# A helical minibinder against a DUF1033 family protein

The binder covers a surface of a DUF1033 family protein that is rich in both acidic and aromatic side chains. One side is formed largely by a loop near the target's N-terminus, and the other by a pair of strands and the short helical stretch between them.

Target sequence: MYEVITIRTEYEGWWLFDDLWDYVTELNRFSTLEETEIYYNEQLNKLRKKFKNELVGKYNIHAFYNNCELIYCEDCDDDIQIFHSLIVFKDKQVITMEL

The starting design is an 84-residue minibinder that meets this surface mainly through helices 3 and 4.

Starting sequence: SEQERRFAKEIVALLRRILGEGEPDVAAAFEELSKILKRAAKESPTNLFKYLYKKLAEESRGASDEEVIEVFEFILRGLEKALQ

Predicted complex (target, then binder):
């Protein structure tokens, strides 16, 4: 079973911290890789229209952000950038989409 | 980046030492980890170390030693994956 998720986190999604499932904003499941690839590409296009900035990191995970979407960290006395990252899992294991 | 990787290695080494002790001094370990994270947050362009510093501070507030150890383990697991 394939899962395509978008997470909203204070870190780029490719760091894959264990709390990432707490921050899922969108989730869809598919039984085949073919369906998954179609949806994944649609989500990439959607996120590119919504967010001005895009980074790509480990596992070919894409992280999107707008410069003004920040959270104040009182302990840091500074702002933290919010990222929206698109991640694909097969049977709960991260996979690399090479499209 | 190389700078992020160097800080991650330093933090991993510290946490492996602390968590390898039979009865760690959690308060001293918290202070030592906080210093490194604060320095990394200031000197690194990524948000990662700001996030980790924030998480450590927030989840340790009013927490038992066992709960603080869980935060150390969370940070260690995350950074070890990143360094692989």
């Amino acid at each position: 079973m394939y899962e395509v998720i978008t997470i909203r986190t204070e870190y780029e999604g490719w760091w894959l911290f264990d709390d990432l499932w707490d921050y899922v904003t969108e989730l869809n499941r598919f039984s085949t890789l073919e369906e998954t690839e179609i949806y994944y590409n649609e989500q990439l296009n959607k996120l590119r229209k919504k967010f001005k900035n895009e980074l790509v990191g480990k596992y070919n995970i894409h992280a999107f952000y707008n410069n003004c979407e920040l959270i104040y960290c009182e302990d840091c006395d500074d702002d933290i950038q919010i990222f929206h990252s698109l991640i694909v899992f097969k049977d709960k294991q991260v996979i690399t989409m090479e499209l | 980046s190389e700078q992020e990787r160097r800080f991650a290695k330093e933090i991993v080494a510290l946490l492996r030492r602390i968590l390898g002790e039979g009865e760690p001094d959690v308060a001293a370990a918290f202070e030592e980890l906080s210093k490194i994270l604060k320095r990394a947050a200031k000197e690194s362009p990524t948000n990662l170390f700001k996030y980790l510093y924030k998480k450590l501070a927030e989840e340790s507030r009013g927490a038992s030693d066992e709960e603080v150890i869980e935060v150390f383990e969370f940070i260690l697991r995350g950074l070890e994956k990143a360094l692989q």

All structures and binding effects described here are predicted by computation, and none is measured. Each variant makes one substitution in the parent, meaning the best design so far, and is compared with it.

## The faces of helices 3 and 4

Lys54Met, in helix 3 of the binder, is expected to give a weaker binder. The lysine lies against the target's Glu10 and Cys73 and forms a salt bridge with Glu10. Methionine keeps that packing and also reaches the target's Ile80, but it has no charge. The extra nonpolar contact apparently cannot pay for the lost ion pair.

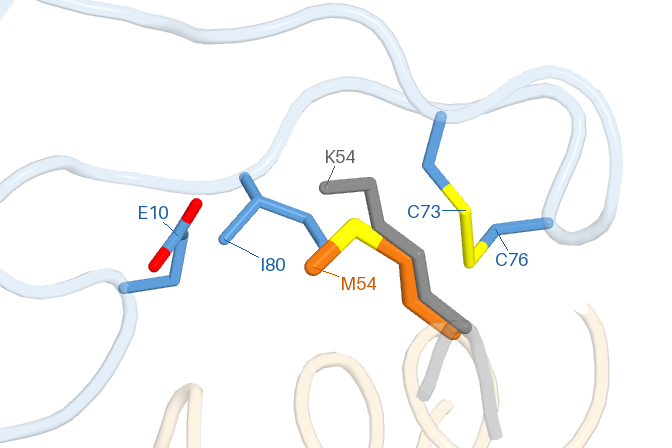
Lys54Met beside the target's Glu10, Cys73, Cys76 and Ile80, with the old side chain in gray, the new one in orange and target residues in blue. Only one of the repeated predictions is pictured each time, with dashes for its possible hydrogen bonds; only those that persist from model to model count as bonds in the text.

With Ala82Thr, near the end of helix 4, predicted affinity is about the same. Alanine rests on the target's Trp15. Threonine does too, while adding hydrogen bonds to the backbone of the target's Trp14 and Trp15 and contacts with its Lys58. The binder's Glu4, however, now sits near the like-charged target Glu12, which may offset the gains. The parent keeps alanine.

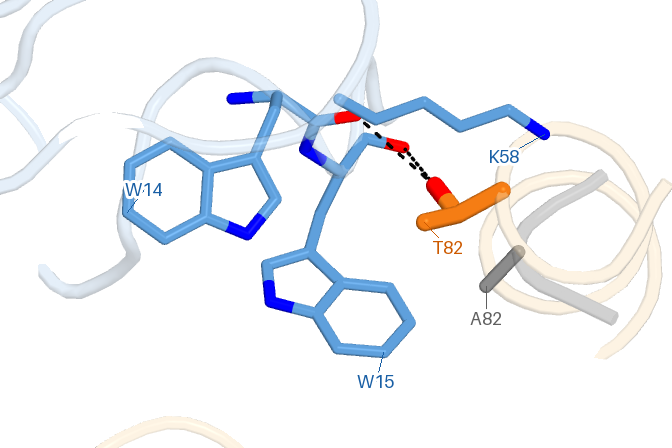
Ala82Thr with the target's Trp14, Trp15 and Lys58.

Phe74Gln, also in helix 4, lowers predicted affinity. The phenylalanine ring lies across Phe17, Asp18 and Asp19 of the target, whereas glutamine only grazes Phe17. The salt bridge from the binder's Lys55 to target Asp19 disappears as well. A flexible, polar side chain seems a poor replacement for a broad ring on this stretch.

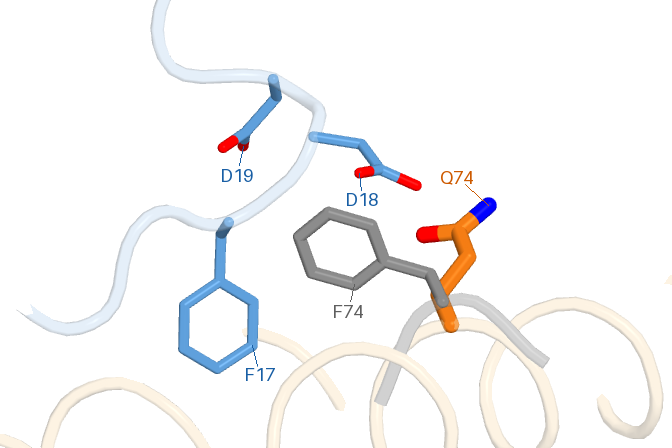
Phe74Gln with the target's Phe17, Asp18 and Asp19.

The Tyr51Glu variant, in helix 3, is expected to be a weaker binder. Tyrosine packs against the target's Glu10 and Tyr11 and hydrogen-bonds to its Asp19. Glutamate keeps the packing, but loses the hydrogen bond and brings a negative charge close to Glu10, where repulsion is likely. The binder's Lys55 also loses its salt bridge, and its Asn47 no longer bonds to the backbone of target Gln81.

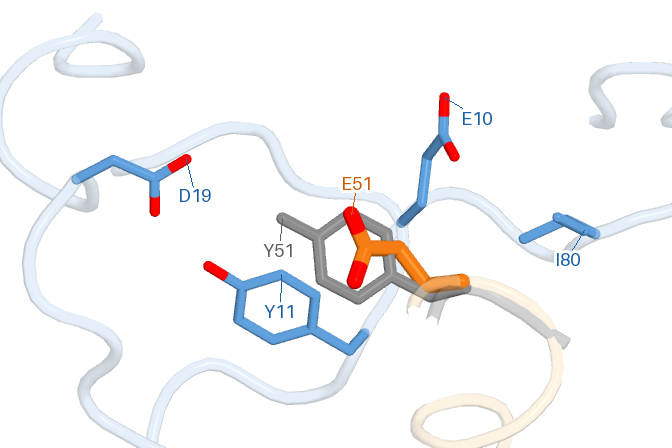
Tyr51Glu among the target's Glu10, Tyr11, Asp19 and Ile80.

## Helix 3 opposite the target's Cys73, Asp75 and Cys76

Predicted affinity is lower for Ala57Asp. The binder's alanine sits against the target's Asp75, and aspartate in the same place puts one carboxylate next to another. The contact survives, so charge repulsion is the probable cost.

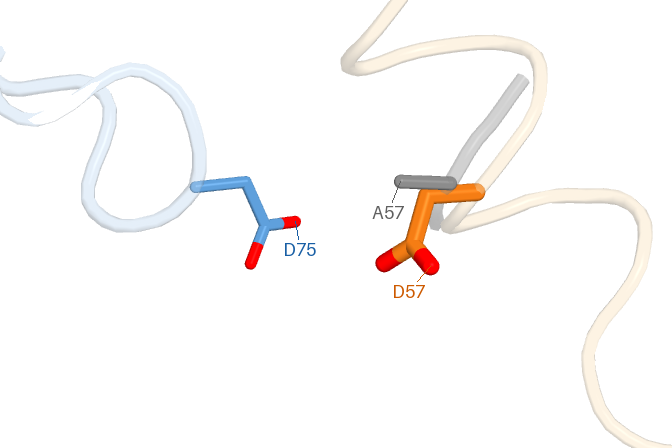
Ala57Asp next to the target's Asp75.

Ala57Gly leaves predicted affinity essentially unchanged. Glycine has almost no contact with the target's Asp75, and the binder's Glu58 is no longer close to that acid, which could compensate. Taken with the aspartate variant, this suggests that the alanine's packing matters less than keeping negative charge away. Ala57 stays in the parent.

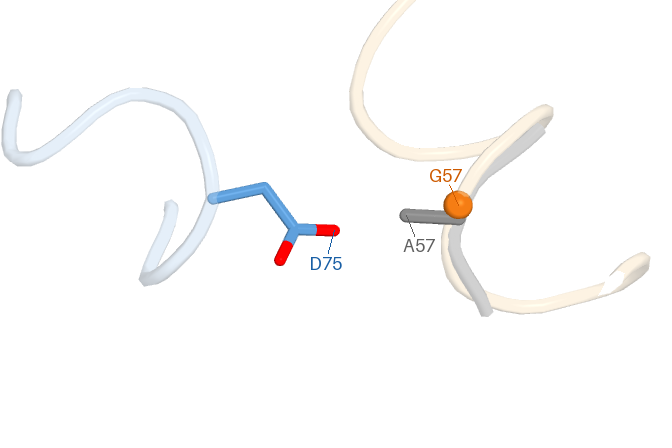
Ala57Gly next to the target's Asp75.

Lys54Ile is expected to be a much weaker binder. Isoleucine packs against the target's Cys73, Cys76 and Ile80, but gives up Glu10 entirely. The binder's Asn47, Lys50 and Ala57 each lose packing too. Both nonpolar replacements for Lys54 remove the salt bridge, and the shorter, branched isoleucine may fare worse because it also disturbs how the helix is seated.

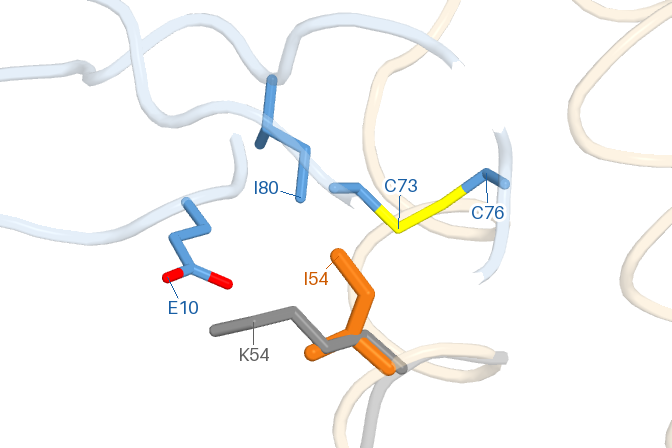
Lys54Ile among the target's Glu10, Cys73, Cys76 and Ile80.

## Around the target's Trp15 and Phe17

Ile75Tyr, in helix 4 of the binder, makes no appreciable difference to predicted affinity. Old and new side chains alike only brush the target's Phe17, so the larger ring finds little to do. Some packing appears elsewhere, including binder Leu79 against Phe17, while the binder's Lys55 loses its salt bridge. The substitution is not kept.

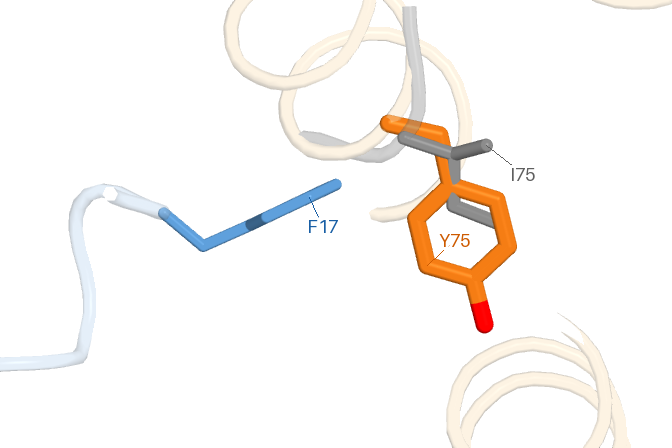
Ile75Tyr near the target's Phe17.

Glu4Leu, in helix 1, is expected to make a stronger binder. Glutamate hardly reaches the target's Trp15, while leucine packs against it. A nonpolar side chain suits the indole ring, and removing a negative charge near an acidic target may also help. This variant becomes the parent.

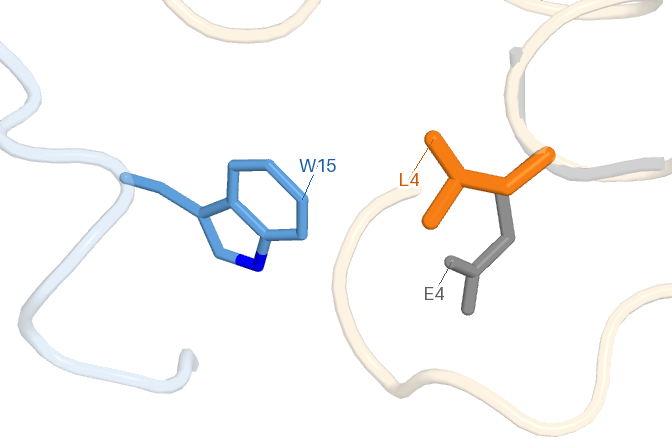
Glu4Leu beside the target's Trp15.

## The start of helix 3 and the loop before it

Predicted affinity holds steady with Asn47Asp. The binder's asparagine packs against Ile80, Gln81 and Phe83 of the target and hydrogen-bonds to the Gln81 backbone. Aspartate retains that bond and the Ile80 contact but sheds the rest, and the binder's Thr46 loses its hydrogen bond to target Glu12. These losses seem to cost little, and the parent is unchanged.

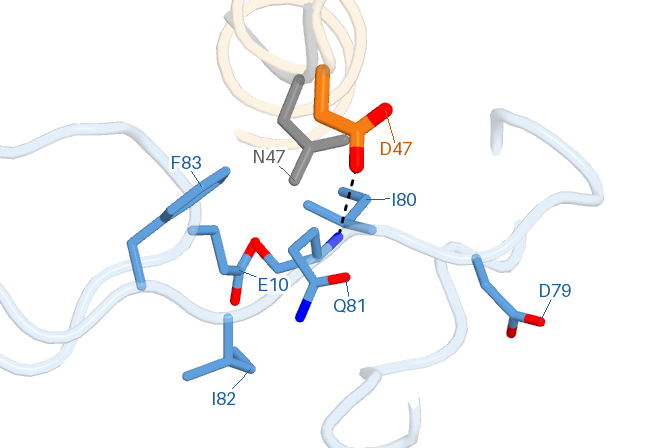
Asn47Asp with the target's Glu10, Ile80, Gln81 and Phe83.

Thr46Ser, in the binder loop leading into helix 3, is expected to bind about as well as the parent. Threonine hydrogen-bonds to the target's Glu12, which serine scarcely contacts, and the binder's Lys50 loses its bond to the backbone of target Asp79. Neither bond appears essential in this parent, which keeps threonine.

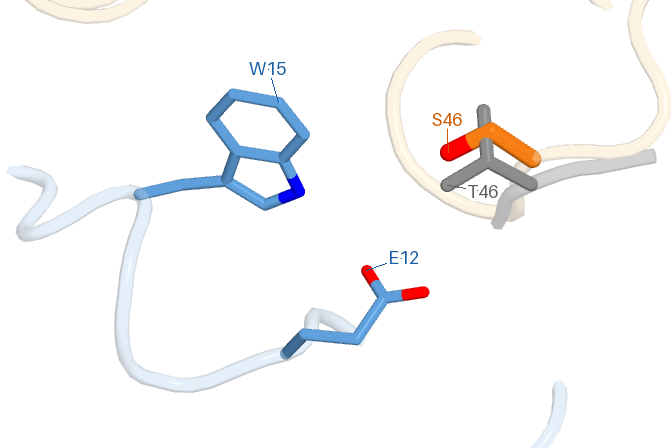
Thr46Ser with the target's Glu12 and Trp15.

For Tyr51Asn, predicted affinity is lower. Asparagine still touches the target's Tyr11, but loses the packing on Glu10 and the hydrogen bond to Asp19. Because it is neutral, repulsion cannot be the only way to harm this position. The tyrosine's size and reach probably matter in their own right.

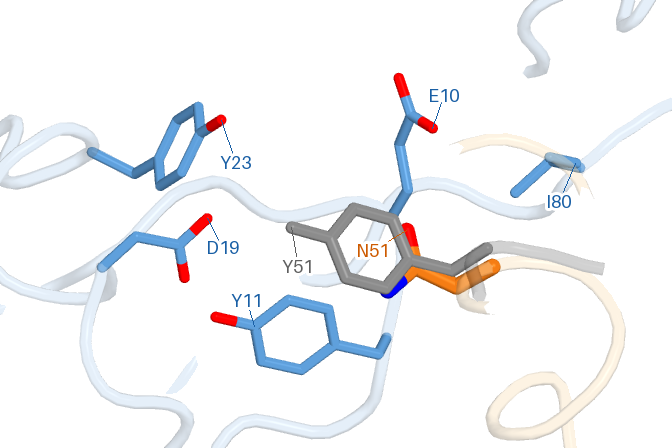
Tyr51Asn among the target's Glu10, Tyr11, Asp19 and Tyr23.

Asn47Tyr is expected to be neither a stronger nor a weaker binder. Tyrosine covers the same target residues, Ile80, Gln81 and Phe83, without the hydrogen bond to the Gln81 backbone. The binder's Thr46 gains a hydrogen bond to target Trp15, while its Tyr51 slips off target Glu10. Position 47 appears to accept quite different side chains, and asparagine is retained.

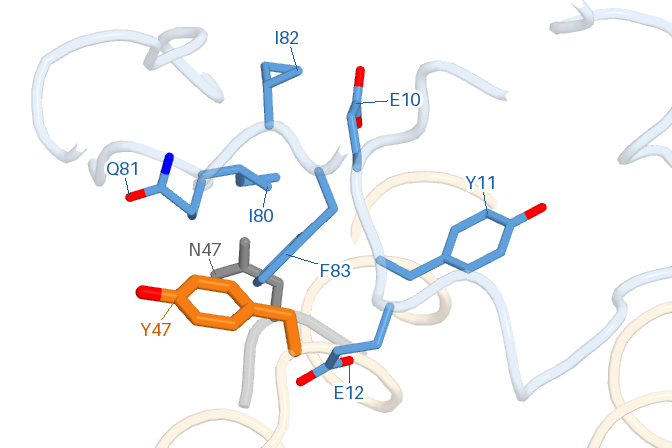
Asn47Tyr with the target's Glu10, Ile80, Gln81 and Phe83.

## The target's aromatic loop and the binder's helix 2

Phe74Met sharply lowers predicted affinity. Methionine packs against the target's Phe17, but does not cover Asp18 and Asp19 as the ring does. Since glutamine loses the same coverage, the position seems to need a broad, flat side chain, and hydrophobicity alone is not enough. The contacts do not explain why the drop is steeper with methionine.

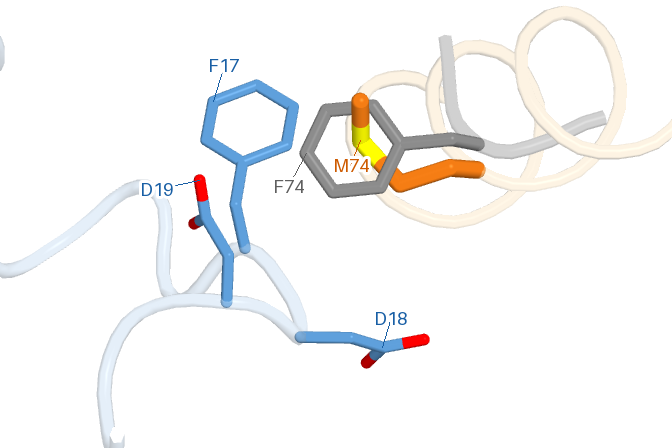
Phe74Met with the target's Phe17, Asp18 and Asp19.

The Leu48Gln variant, in helix 3, is expected to be a stronger binder. Glutamine packs against the target's Trp15 and Phe17 just as leucine does, and the visible changes are next door. The binder's Asn47 gives up packing on target Ile80 and Gln81, and gains a hydrogen bond to the backbone of target Glu10 and another from its own backbone to Glu12. The binder's Thr46 releases Glu12. The gain may come from this reseating of the start of the helix. Gln48 joins Leu4 in the parent.

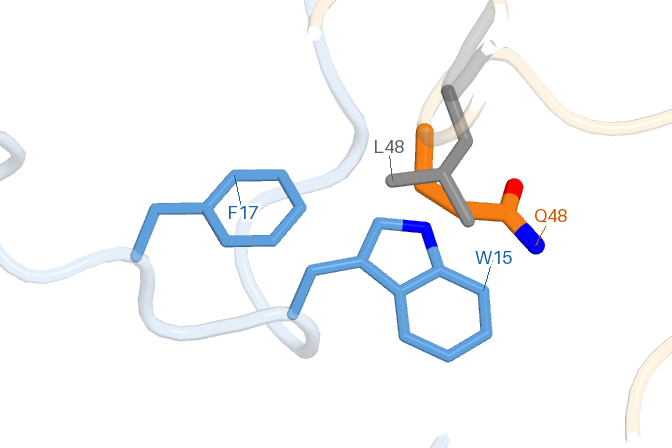
Leu48Gln beside the target's Trp15 and Phe17.

Ala28Lys, in helix 2, raises predicted affinity. Neither residue makes a lasting contact with the target, so contacts offer no explanation. Long-range attraction to the acidic target is one possibility, and an effect on the binder's own fold is another. Lys28 is carried forward.

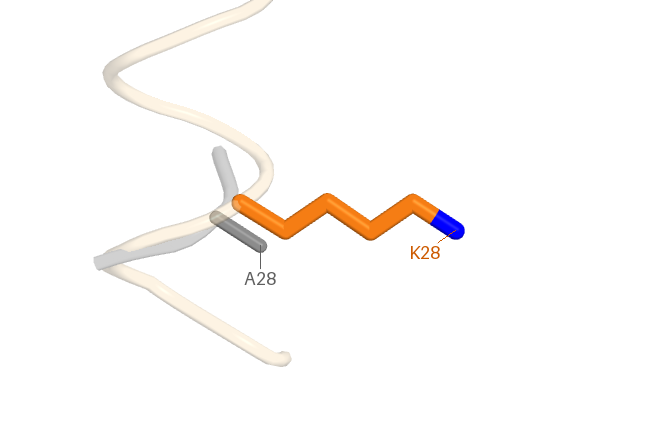
Ala28Lys, with no target residue near enough to be drawn.

## Binder contacts along the target's Glu10 to Asp19

Made in the parent that now carries Leu4, Lys28 and Gln48, Thr46Ser is expected to give a weaker binder. Here threonine packs against the target's Trp15. Serine, lacking the methyl group, hydrogen-bonds to target Glu12 instead, and the binder's Asn47 loses its contacts with target Glu10, Tyr11 and Glu12. Binder Leu4 and Gln48 regain packing that has lapsed in this parent, apparently without making up the loss. The same substitution is neutral in the earlier parent, so threonine's value seems to depend on how its neighbors are arranged.

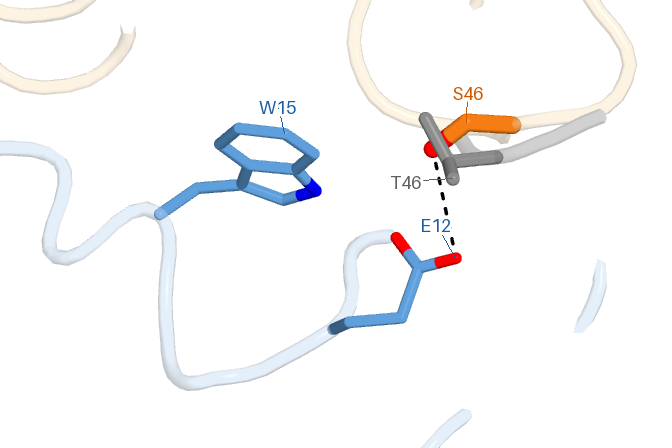
Thr46Ser in the later parent, with the target's Glu12 and Trp15.

Predicted affinity is far lower with Lys81Gly, in helix 4. The binder's lysine forms a salt bridge with target Asp18, packs against Leu16 and hydrogen-bonds to the Leu16 backbone. Glycine keeps only the bond from its own backbone to the target's Lys58, and the binder's Thr46 and Asn47 lose contacts with the target loop. Losing the lysine's grip is the likely cause, and glycine may also loosen the helix.

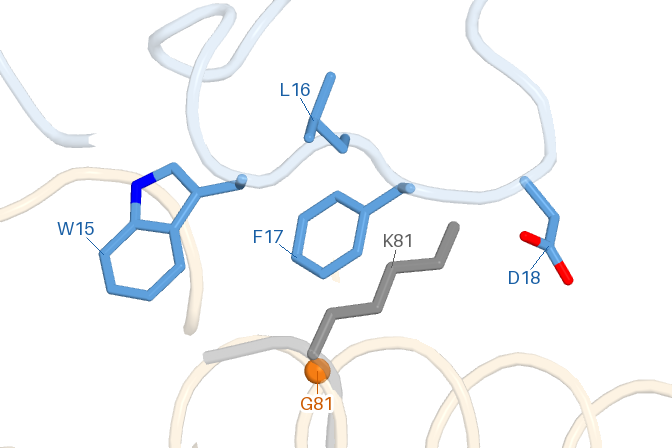
Lys81Gly with the target's Trp15, Leu16, Phe17 and Asp18.

Tyr51Pro is expected to be a far weaker binder. In this parent the tyrosine spans Glu10, Tyr11, Phe17 and Asp19 of the target and hydrogen-bonds to Asp19. Proline touches only Glu10 and Ile80, and the binder's Asn47 shifts from target Tyr11 and Glu12 toward Ile80 and Gln81. Every replacement tried at position 51 loses the Asp19 bond. Proline also lacks a backbone amide hydrogen and may distort helix 3, which would fit the larger drop.

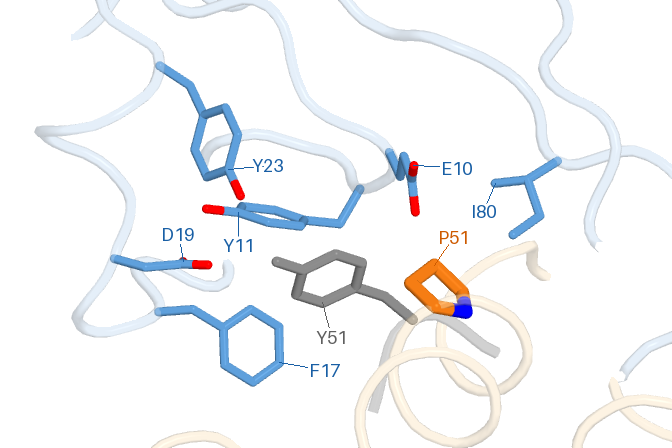
Tyr51Pro among the target's Glu10, Tyr11, Phe17, Asp19 and Ile80.

## The resulting design

The best design combines Glu4Leu, Ala28Lys and Leu48Gln. It is expected to be a much stronger binder than the starting design, and its interface is modelled with confidence. Leu4 no longer packs steadily against the target's Trp15 in this model, so that contact may not be the whole reason for its benefit.

Final sequence: SEQLRRFAKEIVALLRRILGEGEPDVAKAFEELSKILKRAAKESPTNQFKYLYKKLAEESRGASDEEVIEVFEFILRGLEKALQ

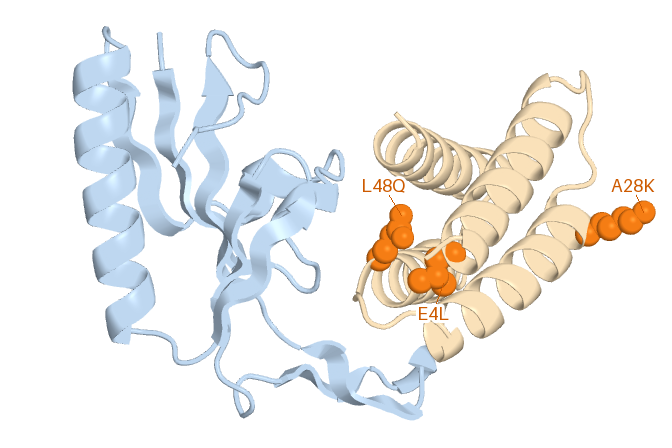
The whole final complex, with the target in pale blue, the binder in pale orange and side chains that differ from the start as orange spheres.

## What this target wants from a binder

The predictions favor aromatic rings on the target's loop and positive charges facing its acids. The binder's Tyr51 bridges target Glu10, Tyr11, Phe17 and Asp19, with a hydrogen bond to the last, and its Phe74 covers Phe17 through Asp19. Binder Lys54 pairs with target Glu10, and binder Lys81 with target Asp18. Every replacement tried at these positions lowers predicted affinity. The binder's Lys50, Lys55, Arg61 and Arg77 form salt bridges with target Asp78, Asp19, Asp75 and Asp18 respectively, although none is tested by substitution.

Around the target's Trp15, the models favor leucine at binder position 4 and glutamine at 48, with threonine at 46 in that setting. Lysine at 28 is favored for reasons that remain unclear. Binder positions 47, 75 and 82 tolerate the changes tried, and 57 accepts alanine or glycine.

The predictions argue against acidic side chains facing the target's Glu10 or Asp75, against trading the lysine salt bridges for nonpolar packing or glycine, and against replacing either key ring with a slimmer side chain or putting proline at position 51.